# Shaping a nanobody against a bacterial NAD-binding protein

Target, a bacterial NAD-binding protein: MKLAVNLYLITLVTGLAEAVYFAEAHGIELDRFAQVLNAGPMASEVSRIKLDKMIRGDFSVQASITDVRKNSGLVAAAAHEVGMHAPLIDASDALFAQALASGSGALDMAAVLQAVRAGATGTGRR

Starting nanobody binder, numbered sequentially: QVQLVESGGGLVQAGGSLRLSCAASGSISRIYEMGWYRQAPGKQRELVAAISRYGYINYADSVKGRFTLSRDNAKNTVYLQMNSLKPEDTAVYYCNVYDGRDYWGQGTQVTVSS

Here is the predicted structure of the unmutated complex.
């Protein structure tokens, strides 16, 4: 039960971070993006809290990247143990591993946005 | 064009202090974050400290309590006060501005000798 709920939570926040990055890269006003998302059926208590953190750049900890990376690893391992194909948690685990390696372990899981911005190959564009 | 002017690096003994500055100028649309990253040889570039447009400051674990980031909004300038420096702080420090795209300074060497 706990691992299945954690799979959803982790992939929800990772997907939210990717949507924020998409909006940034396309010049979409983040406050307007938040208004649209929060007014629709996609909004939840978690999505509202984490979206606000991402938009404001307030990564003060509620659920640390260190703890979330531990949990994403456990979820992925449990999925693989039963032969399950779990592409979303695998991608999320890789992003949280990258965030941890970049020194963000004590920041809130919303700071996974920084890893999403950097991409799989790092931040050195050009 | 966007220009980032970095200054303040150098050689210092362990326990010492340095202050880095970075001034941003040019065609920057809307700054989401400004701050500092660092890269030691053979390691990946890591966060040091960043300030959001709303004034929230986020520090890497390894520097929290020793480094202080501040910003002069009138000059689009950030400062990094680095106290209680350790040999493991030795790296090239890069100024970063993010507006939907990343802009990077040339880098300034900080060397902390034991």
């Amino acid at each position: 039960m706990k691992l299945a709920v954690n799979l959803y939570l982790i992939t929800l926040v990772t997907g939210l971070a990717e949507a924020v990055y998409f909006a940034e890269a396309h010049g979409i006003e983040l406050d307007r993006f938040a208004q649209v998302l929060n007014a629709g059926p996609m909004a939840s208590e978690v999505s509202r809290i984490k979206l606000d953190k991402m938009i404001r750049g307030d990564f003060s900890v509620q659920a640390s990247i260190t703890d979330v990376r531990k949990n994403s690893g456990l979820v992925a391992a449990a999925a693989h143990e039963v032969g399950m194909h779990a592409p979303l948690i695998d991608a999320s685990d890789a992003l949280f591993a990258q965030a941890l390696a970049s020194g963000s372990g004590a920041l809130d899981m919303a700071a996974v946005l920084q890893a999403v911005r950097a991409g799989a190959t790092g931040t050195g564009r050009r | 064009q966007v220009q980032l002017v970095e200054s303040g690096g150098g050689l210092v003994q362990a326990g010492g202090s340095l202050r880095l500055s970075c001034a941003a100028s040019g065609s920057i649309s809307r700054i989401y974050e400004m701050g500092w990253y660092r890269q030691a040889p053979g390691k990946q570039r890591e966060l040091v400290a960043a300030i959001s447009r709303y004034g929230y400051i986020n520090y890497a674990d390894s520097v929290k309590g020793r480094f202080t980031l501040s910003r002069d909004n009138a000059k689009n300038t950030v400062y990094l006060q680095m106290n209680s420096l350790k040999p493991e702080d030795t790296a090239v420090y890069y100024c970063n501005v993010y507006d939907g795209r990343d802009y990077w300074g040339q880098g300034t060497q900080v060397t902390v000798s034991s």

All structures and binding effects here are predictions from modelled interfaces, not measurements.

## Contacts from the three binding loops

Round 1. Binder Tyr54 rests against target Arg56, while binder Tyr98 hydrogen-bonds to target Glu24 and packs against Glu24 and Arg117. True or false: p.Tyr54Pro + p.Tyr98His weakens predicted binding.

Result: True, it becomes weaker, so the starting design remains the parent. Pro54 still touches Arg56, His98 hydrogen-bonds to Glu24 and Arg117, and binder Tyr56 gains a hydrogen bond to Arg56. Lost packing on Glu24 may outweigh these bonds, but either replacement could be responsible.

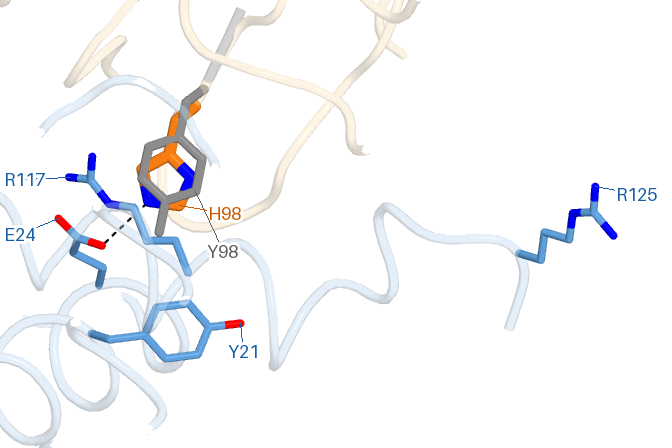
p.Tyr98His (old side chain gray, new orange) beside target Tyr21, Glu24, Arg117 and Arg125 (blue). Here and below, any dashes link polar atoms that lie close in one sampled model; only those that persist from model to model count as bonds in the text.

Round 2. Binder Tyr98, in CDR3, spans target Glu24 and Arg117. Should we expect p.Tyr98Ser to leave binding intact, or change it?

Result: Change it, much for the worse, with no reliable pose predicted. Serine keeps a hydroxyl but probably lacks the reach and broad surface that the ring supplies.

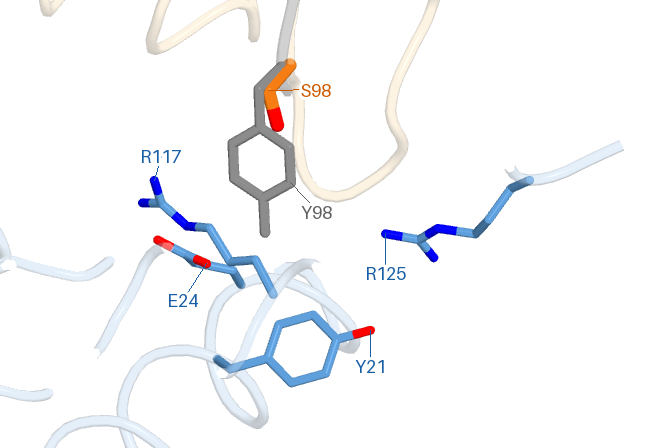
p.Tyr98Ser laid onto the parent's pose, near target Glu24 and Arg117.

Round 3. Binder Arg30, in CDR1, forms a salt bridge with target Glu29, and binder Tyr54, in CDR2, lies against target Arg56. Does p.Arg30Asn + p.Tyr54Asn leave binding unchanged?

Result: No, predicted binding falls sharply and the placement becomes uncertain. Short, neutral asparagine can supply neither a positive charge nor an aromatic face. Which loss matters more is unresolved.

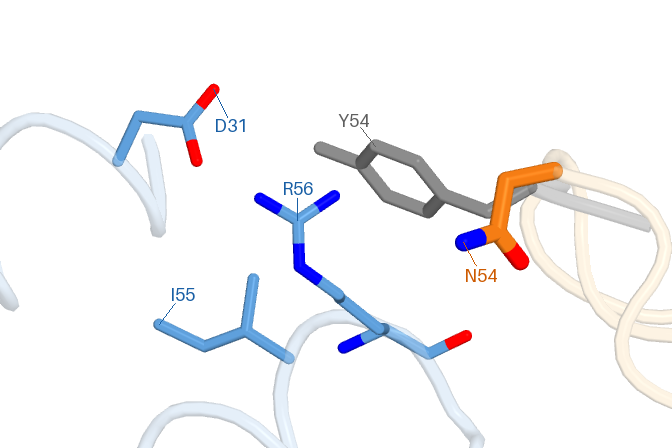
p.Tyr54Asn laid onto the parent's pose, near target Asp31, Ile55 and Arg56.

Round 4. Binder Tyr32 packs against target Glu24 and Leu30. Binder Ser52 hydrogen-bonds to the backbone of target Arg56 and sits against Gly57. Suppose p.Tyr32Arg + p.Ser52Asn were present: would this be a poorer binder?

Result: Yes, it is predicted to be far poorer, without a settled pose. Arginine may suit Leu30 badly, or asparagine may crowd the target backbone, but the two effects cannot be separated.

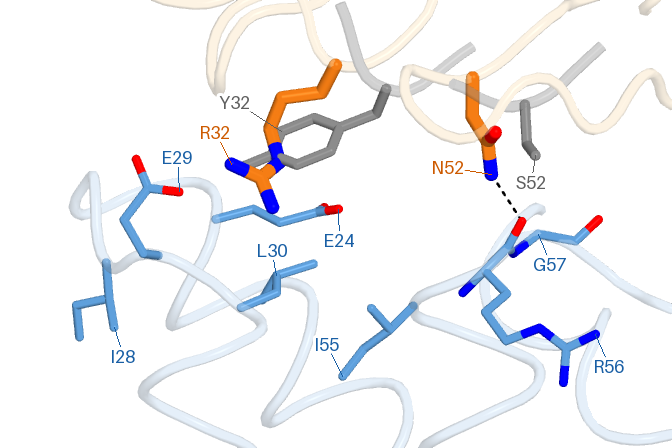
p.Tyr32Arg + p.Ser52Asn near target Glu24, Leu30, Arg56 and Gly57.

## CDR3 and the polar anchors of CDR1 and CDR2

Round 5. In CDR3, binder Asn96 has no consistent contact with the target, and Gly100 only grazes target Glu24 and Ala25. Would p.Asn96Leu + p.Gly100Val strengthen the grip?

Result: Yes, predicted binding strengthens, and this design becomes the parent. Val100 packs against Glu24 and Ala25, although binder Glu46 loses its contact with target Ser102. Valine plausibly fills space that glycine leaves empty beside this helix. Leu96 makes no lasting target contact but could help shape the loop, so the gain belongs to the pair.

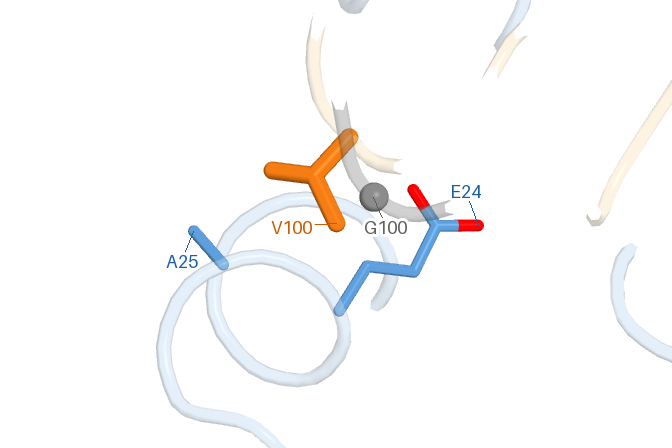
p.Gly100Val beside target Glu24 and Ala25.

Round 6. Binder Asn58, in CDR2, hydrogen-bonds to the backbone of target Gly57 and Phe59 and packs against Phe59 and Leu107. Estimate whether p.Asn58Lys improves, impairs or maintains binding.

Result: It likely impairs binding severely, and no dependable complex is predicted. Asparagine's compact amide can both donate and accept hydrogen bonds. Lysine only donates, and would probably bring a charge close to nonpolar side chains.

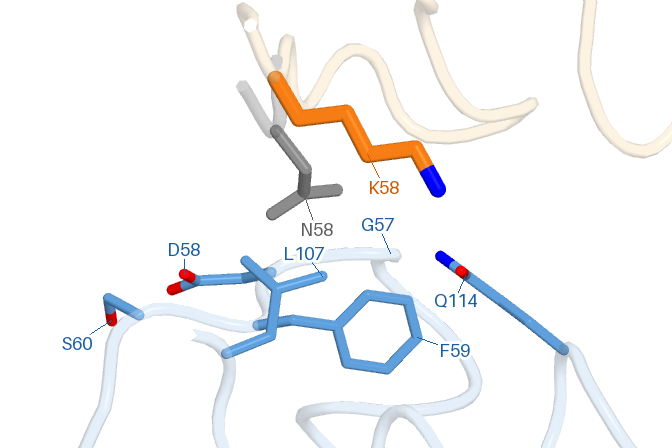
p.Asn58Lys near target Gly57, Phe59 and Leu107.

Round 7. The parent retains Asn58 and its bonds to the target backbone at Gly57 and Phe59. True or false: p.Asn58Arg weakens predicted binding.

Result: True, and by a lot, leaving the pose in doubt. Arginine offers more hydrogen-bond donors than lysine, but it too is long and charged. The site seems to need a short amide in just the right place.

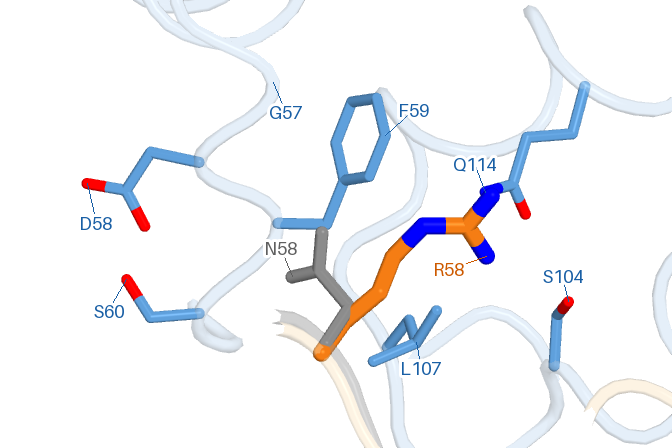
p.Asn58Arg laid onto the parent's pose, near target Gly57, Phe59 and Leu107.

Round 8. Binder Glu33, in CDR1, forms a salt bridge with target Arg117 and, in this parent, a hydrogen bond with Gln114. Should we expect p.Glu33Met to preserve binding, or change it?

Result: Change it, with a large predicted loss and no convincing pose. Methionine is similar in length but has no carboxylate, which suggests that charge and hydrogen bonding matter more here than filling space.

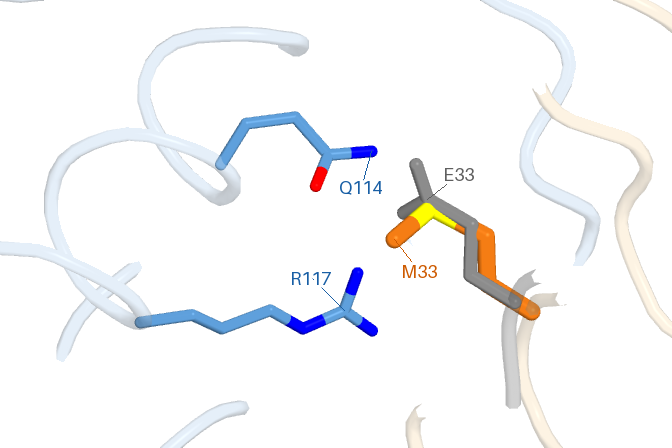
p.Glu33Met near target Gln114 and Arg117.

Round 9. Binder Tyr98 still hydrogen-bonds to target Glu24 and lies against Glu24 and Arg117. Does p.Tyr98Thr leave binding unchanged?

Result: No, predicted binding drops steeply, and the nanobody cannot be placed reliably. Like serine, threonine has a hydroxyl but is probably too short to span these target residues.

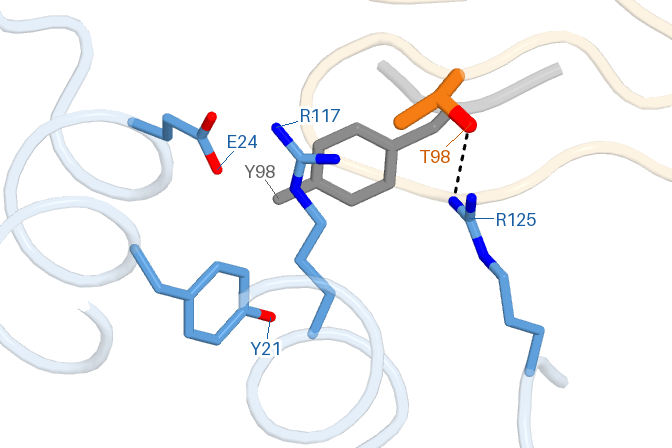
p.Tyr98Thr near target Glu24 and Arg117.

## CDR2 around target Arg56

Round 10. In the current parent, binder Tyr54 hydrogen-bonds to target Asp31 and packs against Ile55 and Arg56. Suppose p.Tyr54Glu were present: would this be a poorer binder?

Result: Yes, a much poorer one by prediction. Glu54 touches Arg56 and forms a salt bridge with it, but sits near the like charge of Asp31 and gives up Ile55. Binder Glu33 also loses its bond to target Gln114. Neutral tyrosine probably suits this mixed patch because it can engage the acid, the base and the hydrophobic residue together.

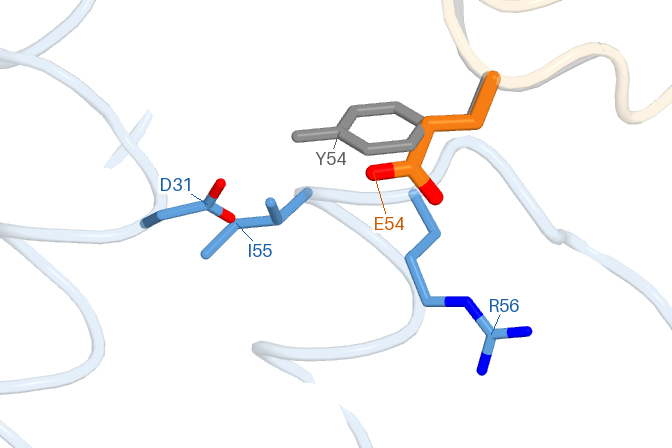
p.Tyr54Glu beside target Asp31, Ile55 and Arg56.

Round 11. Binder Tyr56 packs against target Arg56 and Asp58. Would p.Tyr56Gly strengthen the grip?

Result: No, the predicted grip is far weaker, and no clear pose emerges. Glycine removes the whole packing surface and may also loosen CDR2.

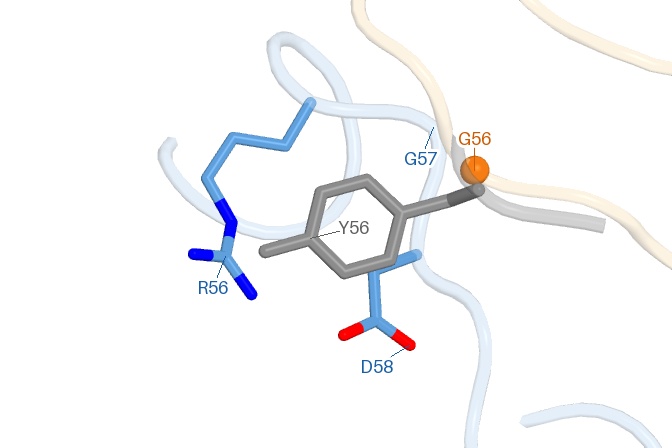
p.Tyr56Gly near target Arg56, Gly57 and Asp58.

Round 12. Binder Tyr54 contacts target Asp31, Ile55 and Arg56, while binder Val100 rests on target Glu24 and Ala25. Estimate whether p.Tyr54Lys + p.Val100Gly improves, impairs or maintains binding.

Result: It likely impairs binding greatly. In the model, Lys54 keeps only the Arg56 contact, Gly100 hardly reaches the helix, and binder Glu33 loses its bond to target Gln114. Binder Glu46 and Tyr98 pick up contacts with target Ser102 and Arg125, respectively, evidently without compensating. Both replaced positions lose packing, so neither can be blamed alone.

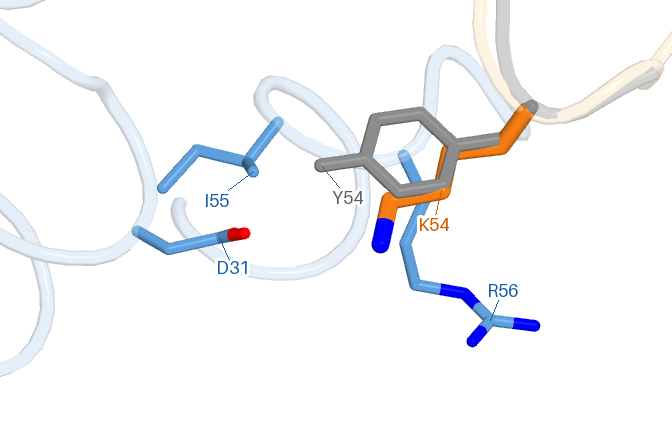
p.Tyr54Lys beside target Asp31, Ile55 and Arg56.

## Loop contacts with the target backbone and their neighbors

Round 13. Binder Asp102, in CDR3, pairs with target Arg125 in the starting design, but in the current parent it merely brushes Ala118. True or false: p.Asp102Asn weakens predicted binding.

Result: False, it becomes stronger, and this design is the new parent. Asn102 hydrogen-bonds to the backbone of target Arg117. The likely reason is that an amide can donate to a backbone carbonyl, which a charged aspartate cannot. With the salt bridge already gone, dropping the charge probably costs little.

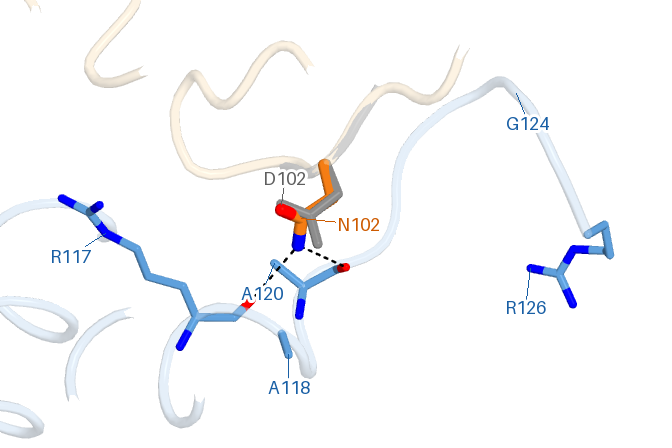
p.Asp102Asn near target Arg117, Ala118 and Ala120.

Round 14. Binder Tyr32 lies against target Glu24 and Leu30, and binder Ser52 meets the target backbone at Arg56 and Gly57. Should we expect p.Tyr32Asp + p.Ser52His to leave binding intact, or change it?

Result: Change it, with much weaker predicted binding and no trustworthy pose. Aspartate would put a negative charge near Glu24 in place of a ring, and histidine adds bulk beside the backbone. Either could contribute.

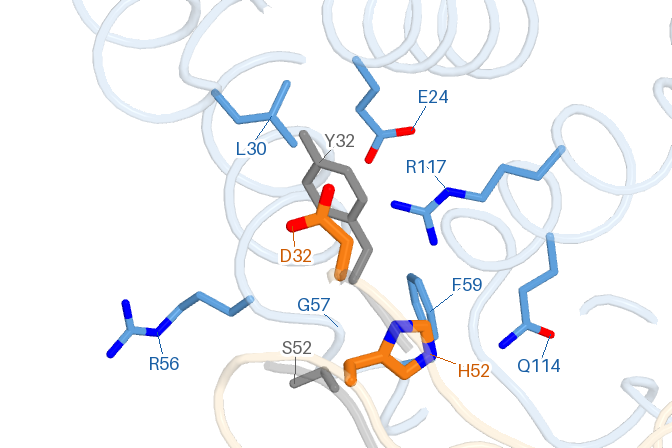
p.Tyr32Asp + p.Ser52His near target Glu24, Leu30, Arg56 and Gly57.

Round 15. Binder Arg30 pairs with target Glu29, while binder Asn58 bonds to the backbone of target Gly57 and Phe59 and touches Phe59 and Leu107. Does p.Arg30Tyr + p.Asn58Phe leave binding unchanged?

Result: No, predicted binding goes far down. Tyr30 finds no stable partner, and Phe58 packs against Phe59 and Leu107 without the backbone bonds. Packing alone seems insufficient at position 58, although the lost salt bridge clouds that inference.

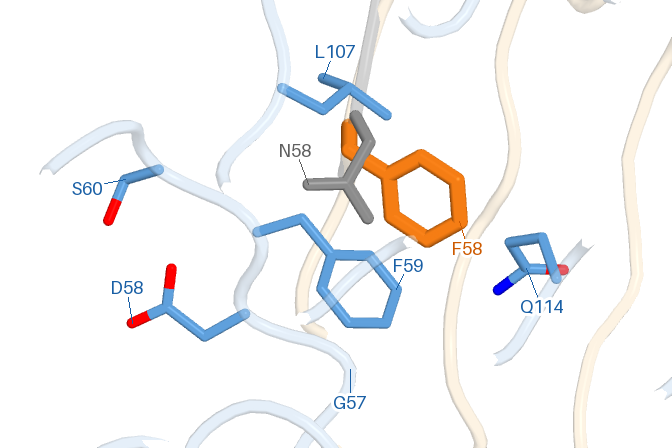
p.Asn58Phe beside target Gly57, Phe59 and Leu107.

Round 16. Binder Ser52 hydrogen-bonds to the backbone of target Arg56 and nestles against Gly57. Suppose p.Ser52His were present on its own: would this be a poorer binder?

Result: Yes, it is predicted to be much poorer. His52 bonds to the backbone of Ile55 and Arg56 and packs against Arg56 and Gly57, so the contacts do not explain the loss. The ring may strain a site sized for serine, which would also fit the earlier asparagine variant.

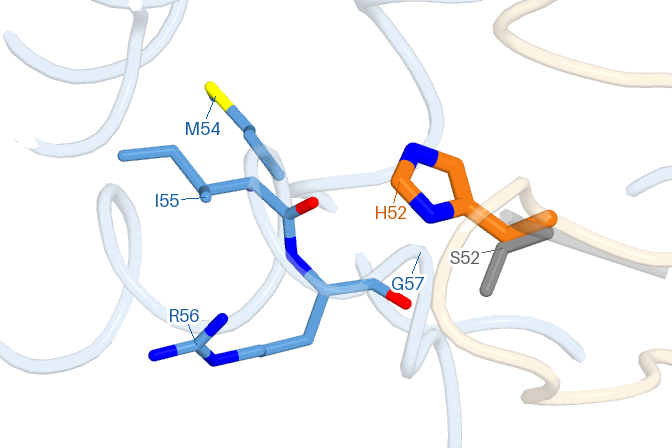
p.Ser52His beside target Ile55, Arg56 and Gly57.

Round 17. Binder Val100 packs against target Glu24 and Ala25, and binder Asn102 bonds to the backbone of target Arg117. Would p.Val100Phe + p.Asn102Thr strengthen the grip?

Result: No, the predicted grip weakens greatly. Phe100 touches the same residues as valine, Thr102 trades the backbone bond for packing on target Thr121, and binder Tyr98 gains contact with target Tyr21. The lost bond or the bulkier ring could be responsible.

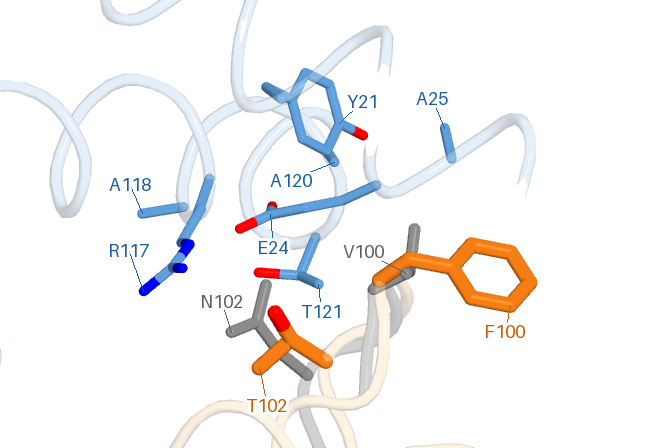
p.Val100Phe + p.Asn102Thr near target Glu24, Ala25, Arg117 and Thr121.

## What this target wants

The best design comes from round 13 and carries p.Asn96Leu + p.Gly100Val + p.Asp102Asn. It has a confidently modelled interface and is predicted to bind better than the starting nanobody.

Final sequence: QVQLVESGGGLVQAGGSLRLSCAASGSISRIYEMGWYRQAPGKQRELVAAISRYGYINYADSVKGRFTLSRDNAKNTVYLQMNSLKPEDTAVYYCLVYDVRNYWGQGTQVTVSS

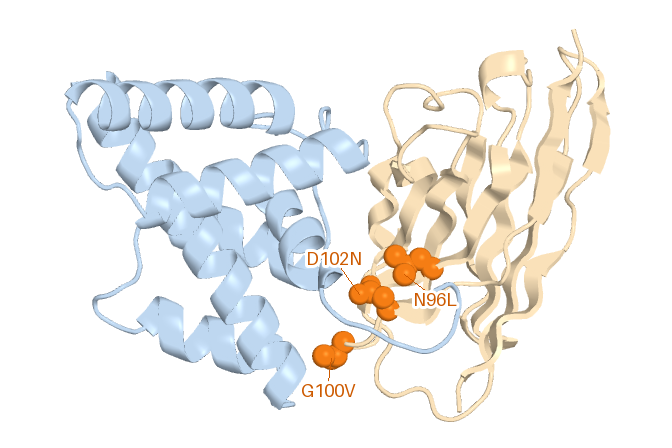
The final complex, with the target pale blue, the binder pale orange and side chains that differ from the start as orange spheres.

The predictions favor tyrosine at binder position 98, across target Glu24 and Arg117, and at 54 and 56, around target Arg56. They favor an acid at binder position 33 facing target Arg117, and compact polar side chains against the target backbone: Ser52 at Arg56, Asn58 at Gly57 and Phe59, and Asn102 at Arg117.

Binder Val100, a modest hydrophobic side chain against target Glu24 and Ala25, is favored together with Leu96. Binder Arg30, paired with target Glu29, and Tyr32, against target Leu30, also look worth keeping, although neither is tested alone.

The predictions argue against shrinking the contact tyrosines, removing the charge at 33, placing an acid at 54 near target Asp31, or putting long or bulky side chains at 52 and 58. A new salt bridge or hydrogen bond is not enough in these models when it comes at the expense of an existing fit.